# Mutating an antibody Fv against ATP-dependent DNA ligase

The starting design was an antibody Fv modelled against ATP-dependent DNA ligase. All structures and binding effects described here were computed, and none was measured. The heavy chain (HC) and light chain (LC) are each numbered sequentially, and residues without a chain label belong to the target.

Target: MNRFVIQEHYARRHHYDLRLEKDGVLKSWAIPKSLPLPGEKRLAIQVEDHPLDYIGFEGIIPQGEYGAGTVTIWDQGEYEPVEWGKDKILFVLHGKRLRGKYALIHLKKTTSSHWLFMKIE

Starting design: VH: EVQLVQSGAEVKKPGASVKVSCKASGYDFDDLRIHWVRQAPGQGLEWIGGINVFTGDRKYRRKFQGRVTMTADTSTSTVYMELSSLRSEDTAVYYCTRLIYDGDYLYFDYWGQGTLVTVSS VL: DVQVTQSPSSLSASVGDRVTITCRSSQSLLLYNGENYFSWYLHKPGKAPQLLIYGASNRASGVPDRFSGSGSGTDFTLTISSLQPEDFATYYCLQGMFFTYTFGQGTKVEIK

Here is the predicted structure of the unmutated complex.
Amino acid sequence: MNRFVIQEHYARRHHYDLRLEKDGVLKSWAIPKSLPLPGEKRLAIQVEDHPLDYIGFEGIIPQGEYGAGTVTIWDQGEYEPVEWGKDKILFVLHGKRLRGKYALIHLKKTTSSHWLFMKIE
Amino acid sequence: EVQLVQSGAEVKKPGASVKVSCKASGYDFDDLRIHWVRQAPGQGLEWIGGINVFTGDRKYRRKFQGRVTMTADTSTSTVYMELSSLRSEDTAVYYCTRLIYDGDYLYFDYWGQGTLVTVSS
Amino acid sequence: DVQVTQSPSSLSASVGDRVTITCRSSQSLLLYNGENYFSWYLHKPGKAPQLLIYGASNRASGVPDRFSGSGSGTDFTLTISSLQPEDFATYYCLQGMFFTYTFGQGTKVEIK
């Protein structure tokens, strides 16, 4: 099953988390600014994999726990993978807010966590 | 070359606090995950917690929750670990280390030289 | 919490011996590529720990080929094919998954 979620996170810094279900985990990126409009590129920081159960989480995470702050679901649905490479991920989102073809493009050397998140179509 | 340089040894009385620094050089400080690991005399390695410098997210081992705080100062490229309400069993060498997650593999690659903290009455 | 049990707790061996150290996790790494979260470290007195193996089987840069790792699921093994005098150290496995990092108890290797 290819599910995705966009969680809005009110923490030390307000941000969004993009999570894509892949290979039994949630592949995850933190997006410090708003989600991309057509033609926009947004910094996305890849973070460690999250457990699948986290896909539906909303609530308050206590201080001292990973991701402390308030989490709400901003968008969710299924996605269609088009390409999943080491430095490039293409996919189609079927969300309530985000629909269409998106890309995640790795910016730096293999140890870097910096990606660009953009809408293609 | 990547380097993690820690502050010097500390001697503390029970009930006090200690703040250990870990200065990073040789890579982008904003793309940094720093974890802390200690070894008490005659004991094995024990994970304490970690911080993602860019996202600000922190995770502490449950045992240390409420006594440990990890912070980062981007102006000096330094991560701090503060441990409060010290007890004699907190006597240990404290290491900072860099966590690598490259989308596939997760491991600690570089380590600081260690900081001896001695807690004695 | 995940428990990681390392064995043996100590051993003595001669230069040239084959040495095998095992780690067993109380929780299976049954996730696709779960072994990617498993690593081995060497720790000598007075020095910082040093990465040996990541992803259960990949040698870190500069690590001699006498060190090899294997395993998946709950059972992982570090092998030193021909023990050298500089291999006196304590060895630790690490399981890092879902923001929780658990070291094994360690194996002290003494050279006779």
């Amino acid at each position: 099953m290819n599910r995705f979620v966009i969680q809005e996170h009110y923490a030390r810094r307000h941000h969004y988390d993009l999570r894509l279900e892949k290979d039994g985990v949630l592949k995850s990126w933190a997006i410090p600014k708003s989600l991309p409009l057509p033609g926009e590129k947004r910094l996305a920081i890849q973070v460690e994999d999250h457990p699948l159960d986290y896909i539906g989480f909303e609530g308050i995470i206590p201080q001292g726990e990973y991701g402390a702050g308030t989490v709400t679901i901003w968008d969710q649905g299924e996605y269609e993978p088009v390409e999943w490479g080491k430095d490039k991920i293409l996919f189609v989102l079927h969300g309530k807010r985000l629909r269409g073809k998106y890309a995640l493009i790795h910016l730096k050397k293999t140890t870097s966590s910096h990606w660009l998140f953009m809408k293609i179509e | 070359e990547v380097q993690l340089v820690q502050s010097g040894a500390e001697v503390k009385k029970p009930g006090a606090s200690v703040k250990v620094s870990c200065k990073a050089s040789g890579y982008d400080f904003d793309d940094l995950r720093i974890h802390w690991v200690r070894q008490a005399p005659g004991q094995g390695l024990e994970w304490i917690g970690g911080i993602n410098v860019f996202t600000g997210d922190r995770k502490y081992r449950r045992k240390f929750q409420g006594r440990v705080t990890m912070t980062a100062d981007t102006s000096t490229s330094t991560v701090y670990m503060e441990l409060s309400s010290l007890r004699s069993e907190d006597t240990a060498v404290y290491y900072c280390t860099r966590l690598i997650y490259d989308g596939d593999y997760l491991y600690f690659d570089y380590w600081g030289q260690g900081t001896l903290v001695t807690v004695s009455s | 919490d995940v428990q990681v049990t390392q064995s043996p707790s100590s051993l003595s061996a001669s230069v040239g011996d084959r040495v095998t150290i095992t780690c067993r996790s109380s929780q299976s790494l049954l996730l696709y590529n779960g072994e990617n979260y498993f690593s081995w470290y060497l720790h000598k007195p007075g020095k910082a720990p040093q990465l040996l193996i990541y992803g259960a089987s990949n040698r870190a840069s500069g690590v001699p080929d006498r060190f090899s790792g294997s395993g998946s699921g709950t059972d992982f093994t570090l092998t030193i094919s021909s023990l050298q005098p500089e291999d006196f150290a304590t060895y630790y496995c690490l399981q890092g998954m879902f923001f929780t990092y658990t070291f094994g108890q360690g194996t002290k290797v003494e050279i006779k």

The Fv sat across the target stretch from Gln46 to Pro51. HC Arg33 formed a salt bridge with Glu48, HC Tyr101 and LC Tyr37 hydrogen-bonded to Asp49, and LC Phe98 and LC Phe99 lay against His50. CDR-H2 and the adjoining framework ran along the target's Gln63–Gly67 loop, while HC Asp31 reached Ser112 and Ser113. Each variant was compared with the parent, the best design up to that point.

## 1. HC Asn52 and HC Leu99

Mutating HC asparagine 52 to aspartate and HC leucine 99 to valine gave a large predicted loss. The asparagine had grazed Val47, and the leucine had rested against Glu48. The variant could not be placed reliably. Added negative charge near an acidic stretch or reduced packing could have been responsible.

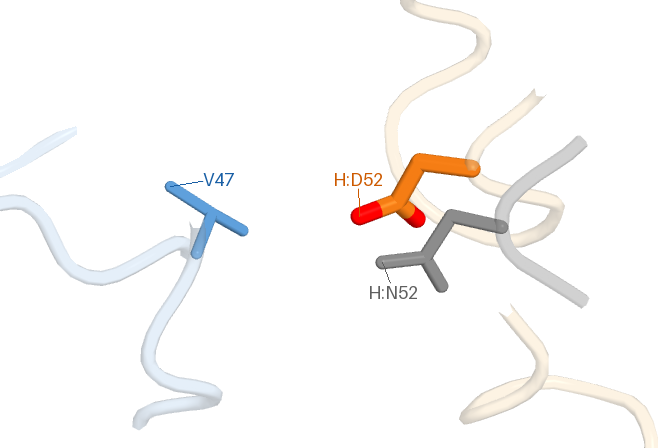
HC asparagine 52 to aspartate beside target Val47, with the old side chain gray, the new one orange and the target blue. The close-ups each come from a single predicted structure, whose polar contacts are dashed; the discussion ignores those that don't recur across predictions.

## 2. LC Phe99

With LC phenylalanine 99 changed to histidine, the Fv was far less likely to bind, by the model. This CDR-L3 ring had nestled against Glu48, His50 and Tyr66, linking two target segments. No dependable pose emerged, suggesting that a smaller, more polar ring was a poor substitute.

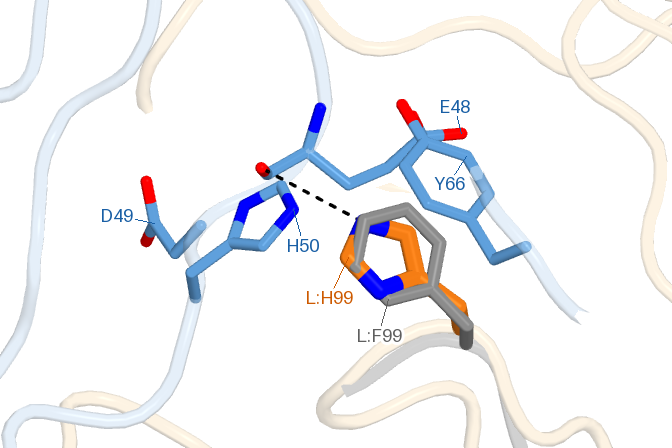
LC phenylalanine 99 to histidine, with target Glu48, Asp49, His50 and Tyr66.

## 3. HC Asp31 and LC Met97

HC aspartate 31 to alanine, paired with LC methionine 97 to leucine, lowered predicted affinity sharply. The aspartate had hydrogen-bonded to Ser112 and Ser113, which an alanine side chain cannot do. The methionine had made no consistent target contact, though it might have supported CDR-L3. The variant's placement was uncertain, and the two effects could not be separated.

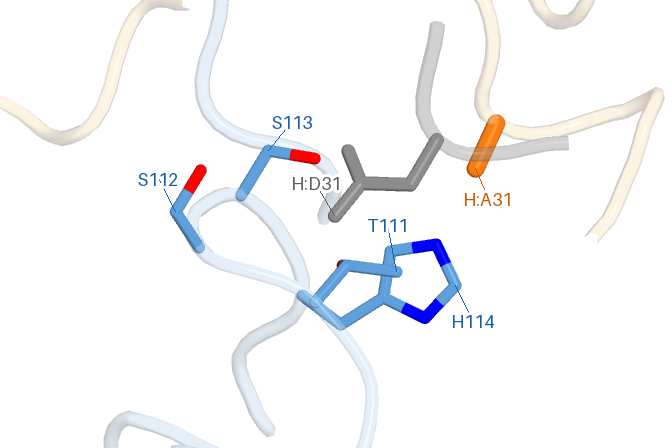
HC aspartate 31 to alanine, with target Thr111 through His114.

## 4. LC Phe99

The predicted effect of LC phenylalanine 99 to tyrosine was strongly negative. Only a hydroxyl had been added, yet the model found no convincing pose. The space among Glu48, His50 and Tyr66 may have lacked room or a partner for a polar group.

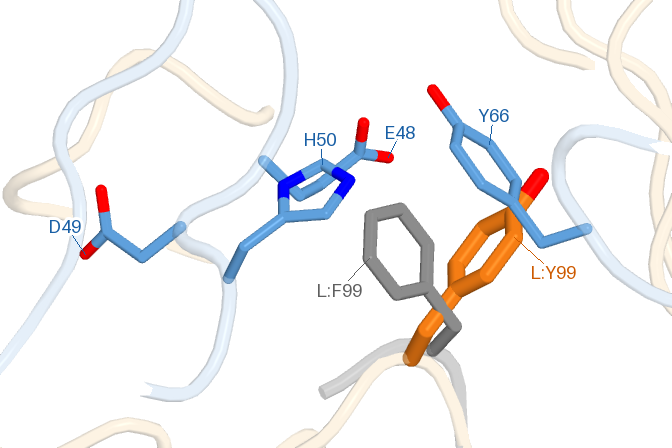
LC phenylalanine 99 to tyrosine, overlaid on the parent's pose, with target Glu48, Asp49, His50 and Tyr66.

## 5. HC Asp57

HC aspartate 57 to tyrosine was expected to reduce affinity greatly. The short CDR-H2 side chain had lain against Tyr66 and Gly67, whereas the variant had no trustworthy placement. A bulky ring may have crowded that target loop.

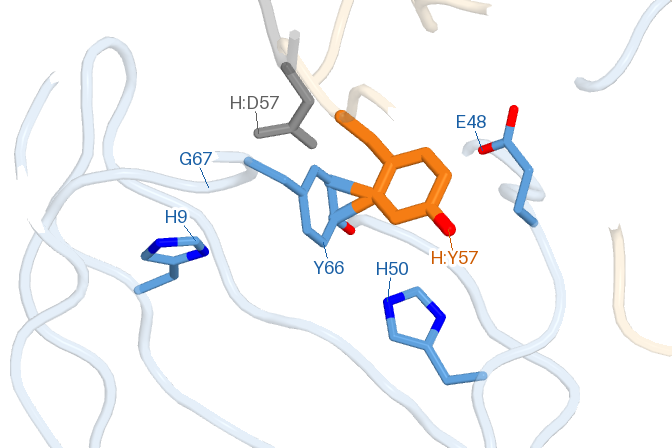
HC aspartate 57 to tyrosine, with target His9, Glu48, His50, Tyr66 and Gly67.

## 6. LC Tyr32

LC tyrosine 32 to asparagine produced a predicted gain, and this variant became the parent. The CDR-L1 tyrosine had pressed against Asp23, which the asparagine only brushed. Elsewhere, HC Asp31 gained a hydrogen bond to the Ser112 backbone. A small polar residue may have left the target carboxylate better hydrated or let the Fv settle differently.

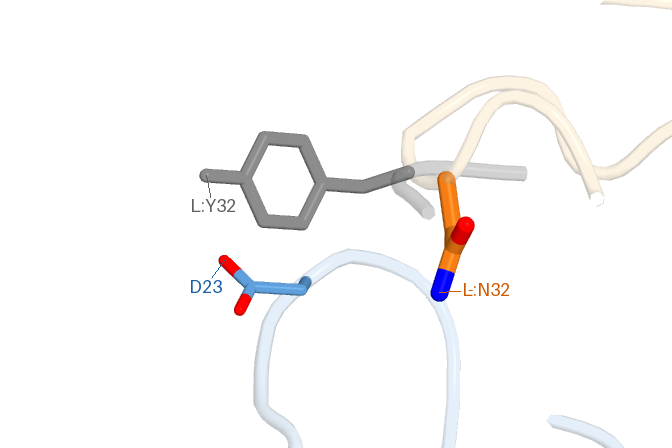
LC tyrosine 32 to asparagine, with target Asp23.

## 7. HC Asp30 and HC Gly103

Predicted affinity was much lower after HC aspartate 30 to threonine and HC glycine 103 to asparagine. Either residue at HC position 30 only skimmed His114. In CDR-H3, the glycine's backbone hydrogen bond to Lys27 gave way to faint contacts with Lys27 and Lys86, and the contacts of HC Asp31 also shifted. Losing the Lys27 bond was a plausible cause, although neither mutation was tested alone.

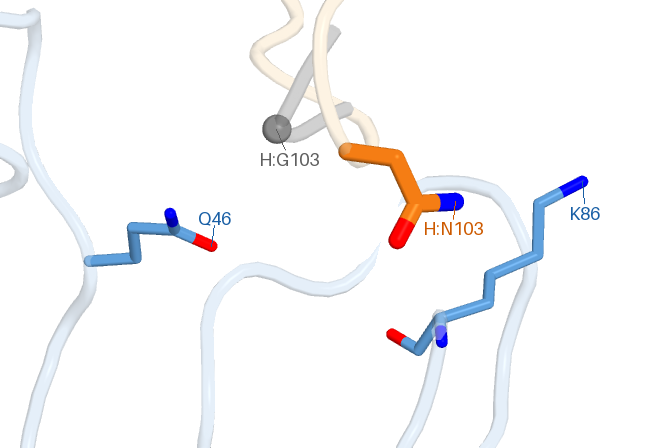
HC glycine 103 to asparagine, with target Gln46 and Lys86.

## 8. HC Asp57 and LC Phe99

Combining HC aspartate 57 to glutamate with LC phenylalanine 99 to leucine brought a large predicted loss. Both original residues had leaned on Tyr66, and the variant could not be positioned with confidence. Lengthening the acid or removing the flat ring might have spoiled the fit around that target tyrosine.

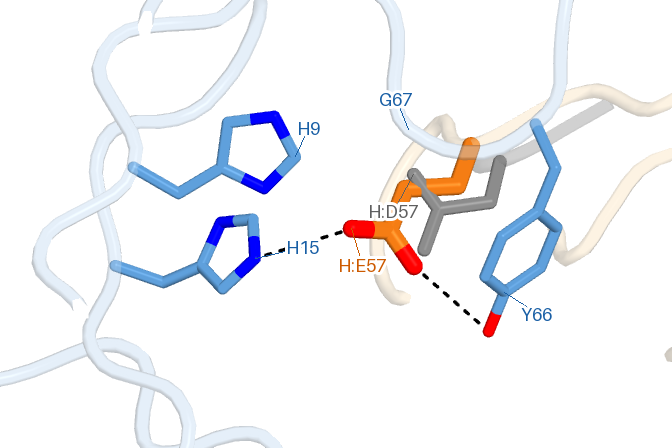
HC aspartate 57 to glutamate, with target His9, His15, Tyr66 and Gly67.

## 9. HC Leu99

By the model, HC leucine 99 to arginine made binding far less likely. In this parent the leucine had only marginal contact with Glu48. Arginine could in principle have paired with that acid, but no reliable pose formed. Its long, charged side chain may have fitted poorly where HC Arg33 already engaged Glu48.

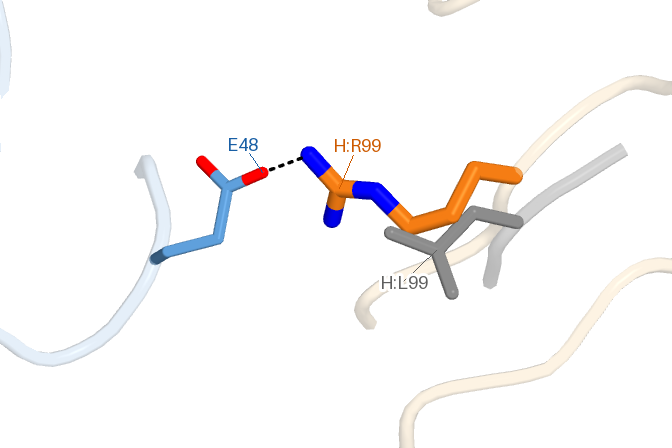
HC leucine 99 to arginine, with target Glu48.

## 10. HC Thr55 and LC Phe99

HC threonine 55 to tryptophan and LC phenylalanine 99 to asparagine together had a strongly negative predicted effect. The threonine had lightly met Ala30, Ile45 and Val47, and the variant's contacts remained unresolved. Losing the phenyl ring's packing was consistent with variants 2 and 4, but tryptophan's bulk could also have contributed.

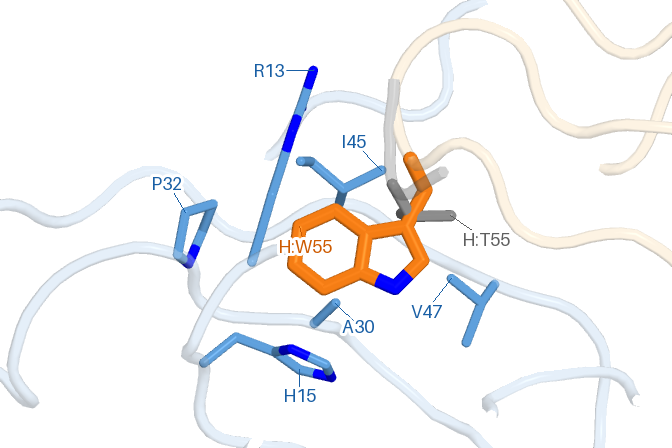
HC threonine 55 to tryptophan, with target residues including Ala30, Ile45 and Val47.

## 11. HC Gly103 and LC Asn32

HC glycine 103 to arginine, with LC asparagine 32 to proline, was expected to reduce affinity. The arginine formed a salt bridge with Asp87, made a backbone hydrogen bond to Gln46, and lay against Lys86, His106 and Trp115. The proline, like the asparagine, hardly reached Asp23. The new contacts may not have repaid the lost Lys27 hydrogen bond, or proline may have strained CDR-L1.

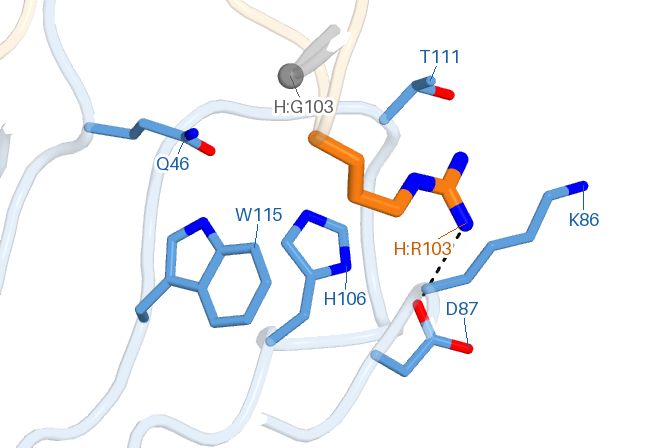
HC glycine 103 to arginine, with target residues including Gln46, Lys86, Asp87, His106 and Trp115.

## 12. HC Phe54 and HC Arg58

HC phenylalanine 54 to isoleucine and HC arginine 58 to isoleucine gave higher predicted affinity, and both were carried forward. HC Ile54 kept contact with Ile45 but gave up Leu43. HC Ile58 preserved the backbone hydrogen bond with Tyr66 while removing a positive charge near target Arg12. Relief of that repulsion was a reasonable explanation, though the mutations were not separated.

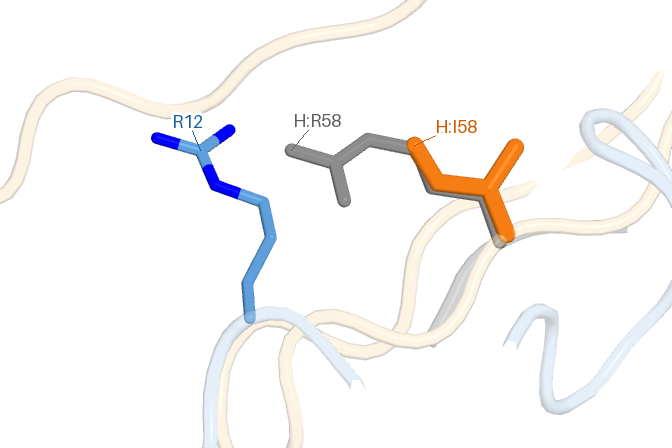
HC arginine 58 to isoleucine, with target Arg12.

## 13. HC Asp31

On its own, HC aspartate 31 to alanine gave a predicted loss. Hydrogen bonds to the side chain and backbone of Ser113 were replaced by packing against Thr111 and His114. This polar loop apparently favored a hydrogen-bond acceptor over a methyl group.

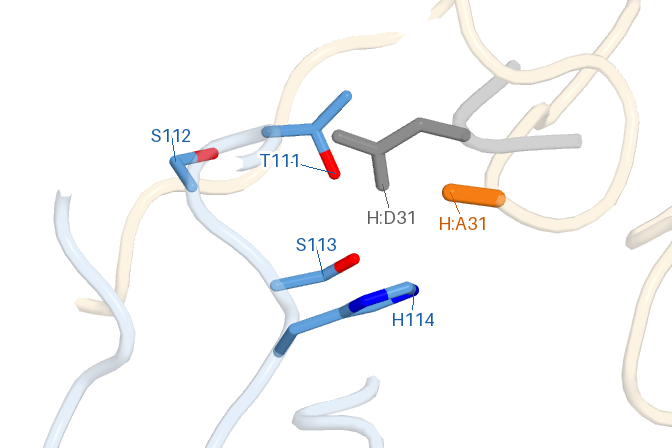
HC aspartate 31 to alanine, with target Thr111, Ser112, Ser113 and His114.

## 14. LC Glu35 and LC Tyr37

After LC glutamate 35 to serine and LC tyrosine 37 to lysine, predicted affinity was far lower. Neither residue at LC position 35 held a lasting target contact. The lysine formed a salt bridge with Asp49 in place of the tyrosine's hydrogen bond and packing, while HC Arg33 lost its salt bridge with Glu48. The pair seemed to unsettle the center of the interface, despite new CDR-H1 contacts with Thr111.

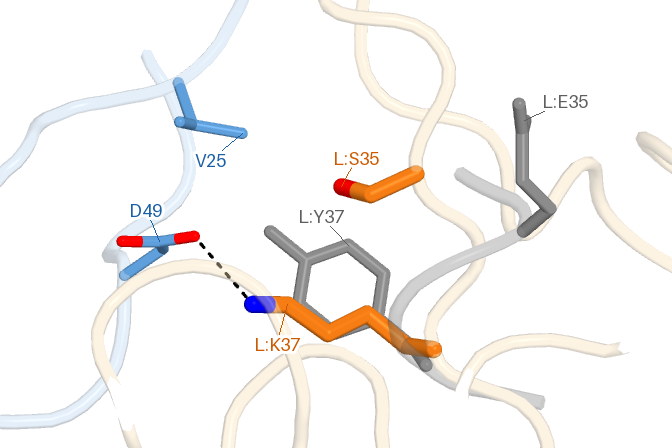
LC tyrosine 37 to lysine and LC glutamate 35 to serine, with target Val25 and Asp49.

## The final design

Variant 12 was the best overall, carrying LC tyrosine 32 to asparagine, HC phenylalanine 54 to isoleucine and HC arginine 58 to isoleucine. Its predicted affinity was higher than the starting design's, and its interface was modelled with moderate confidence.

Final design: VH: EVQLVQSGAEVKKPGASVKVSCKASGYDFDDLRIHWVRQAPGQGLEWIGGINVITGDIKYRRKFQGRVTMTADTSTSTVYMELSSLRSEDTAVYYCTRLIYDGDYLYFDYWGQGTLVTVSS VL: DVQVTQSPSSLSASVGDRVTITCRSSQSLLLNNGENYFSWYLHKPGKAPQLLIYGASNRASGVPDRFSGSGSGTDFTLTISSLQPEDFATYYCLQGMFFTYTFGQGTKVEIK

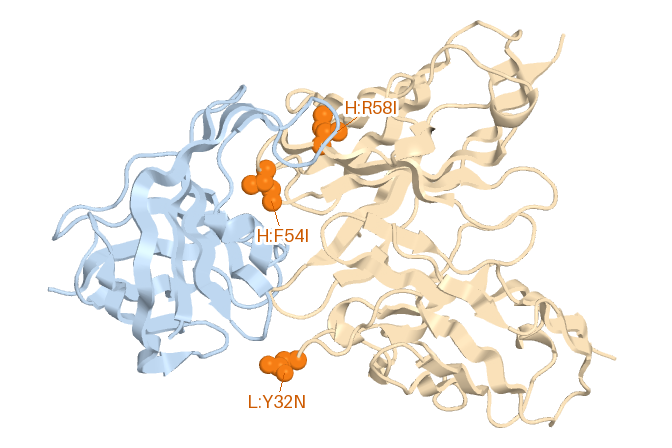
The whole final complex, with the target pale blue, the binder pale orange and side chains that differ from the start as orange spheres.

## What the predictions favored

At the target's acidic center, the favored designs kept HC Arg33 paired with Glu48, and HC Tyr101 and LC Tyr37 hydrogen-bonded to Asp49. LC Phe98 and LC Phe99 supplied aromatic packing, and even histidine or tyrosine in place of the latter brought large predicted losses.

Around that center, the predictions favored a hydrogen-bonding aspartate at HC 31, a short aspartate at HC 57, leucine at HC 99 and glycine at HC 103, whose backbone bonded to Lys27. The evidence for glycine came only from paired mutations. Backbone hydrogen bonds from HC 58 and HC 60 held the target's Gly64–Tyr66 segment.

The predicted gains came from smaller side chains: asparagine beside Asp23, and two CDR-H2 isoleucines, one replacing a positive charge near Arg12. The predictions argued against adding bulk at HC 57, placing arginine at HC 99, or trading established hydrogen bonds for new salt bridges.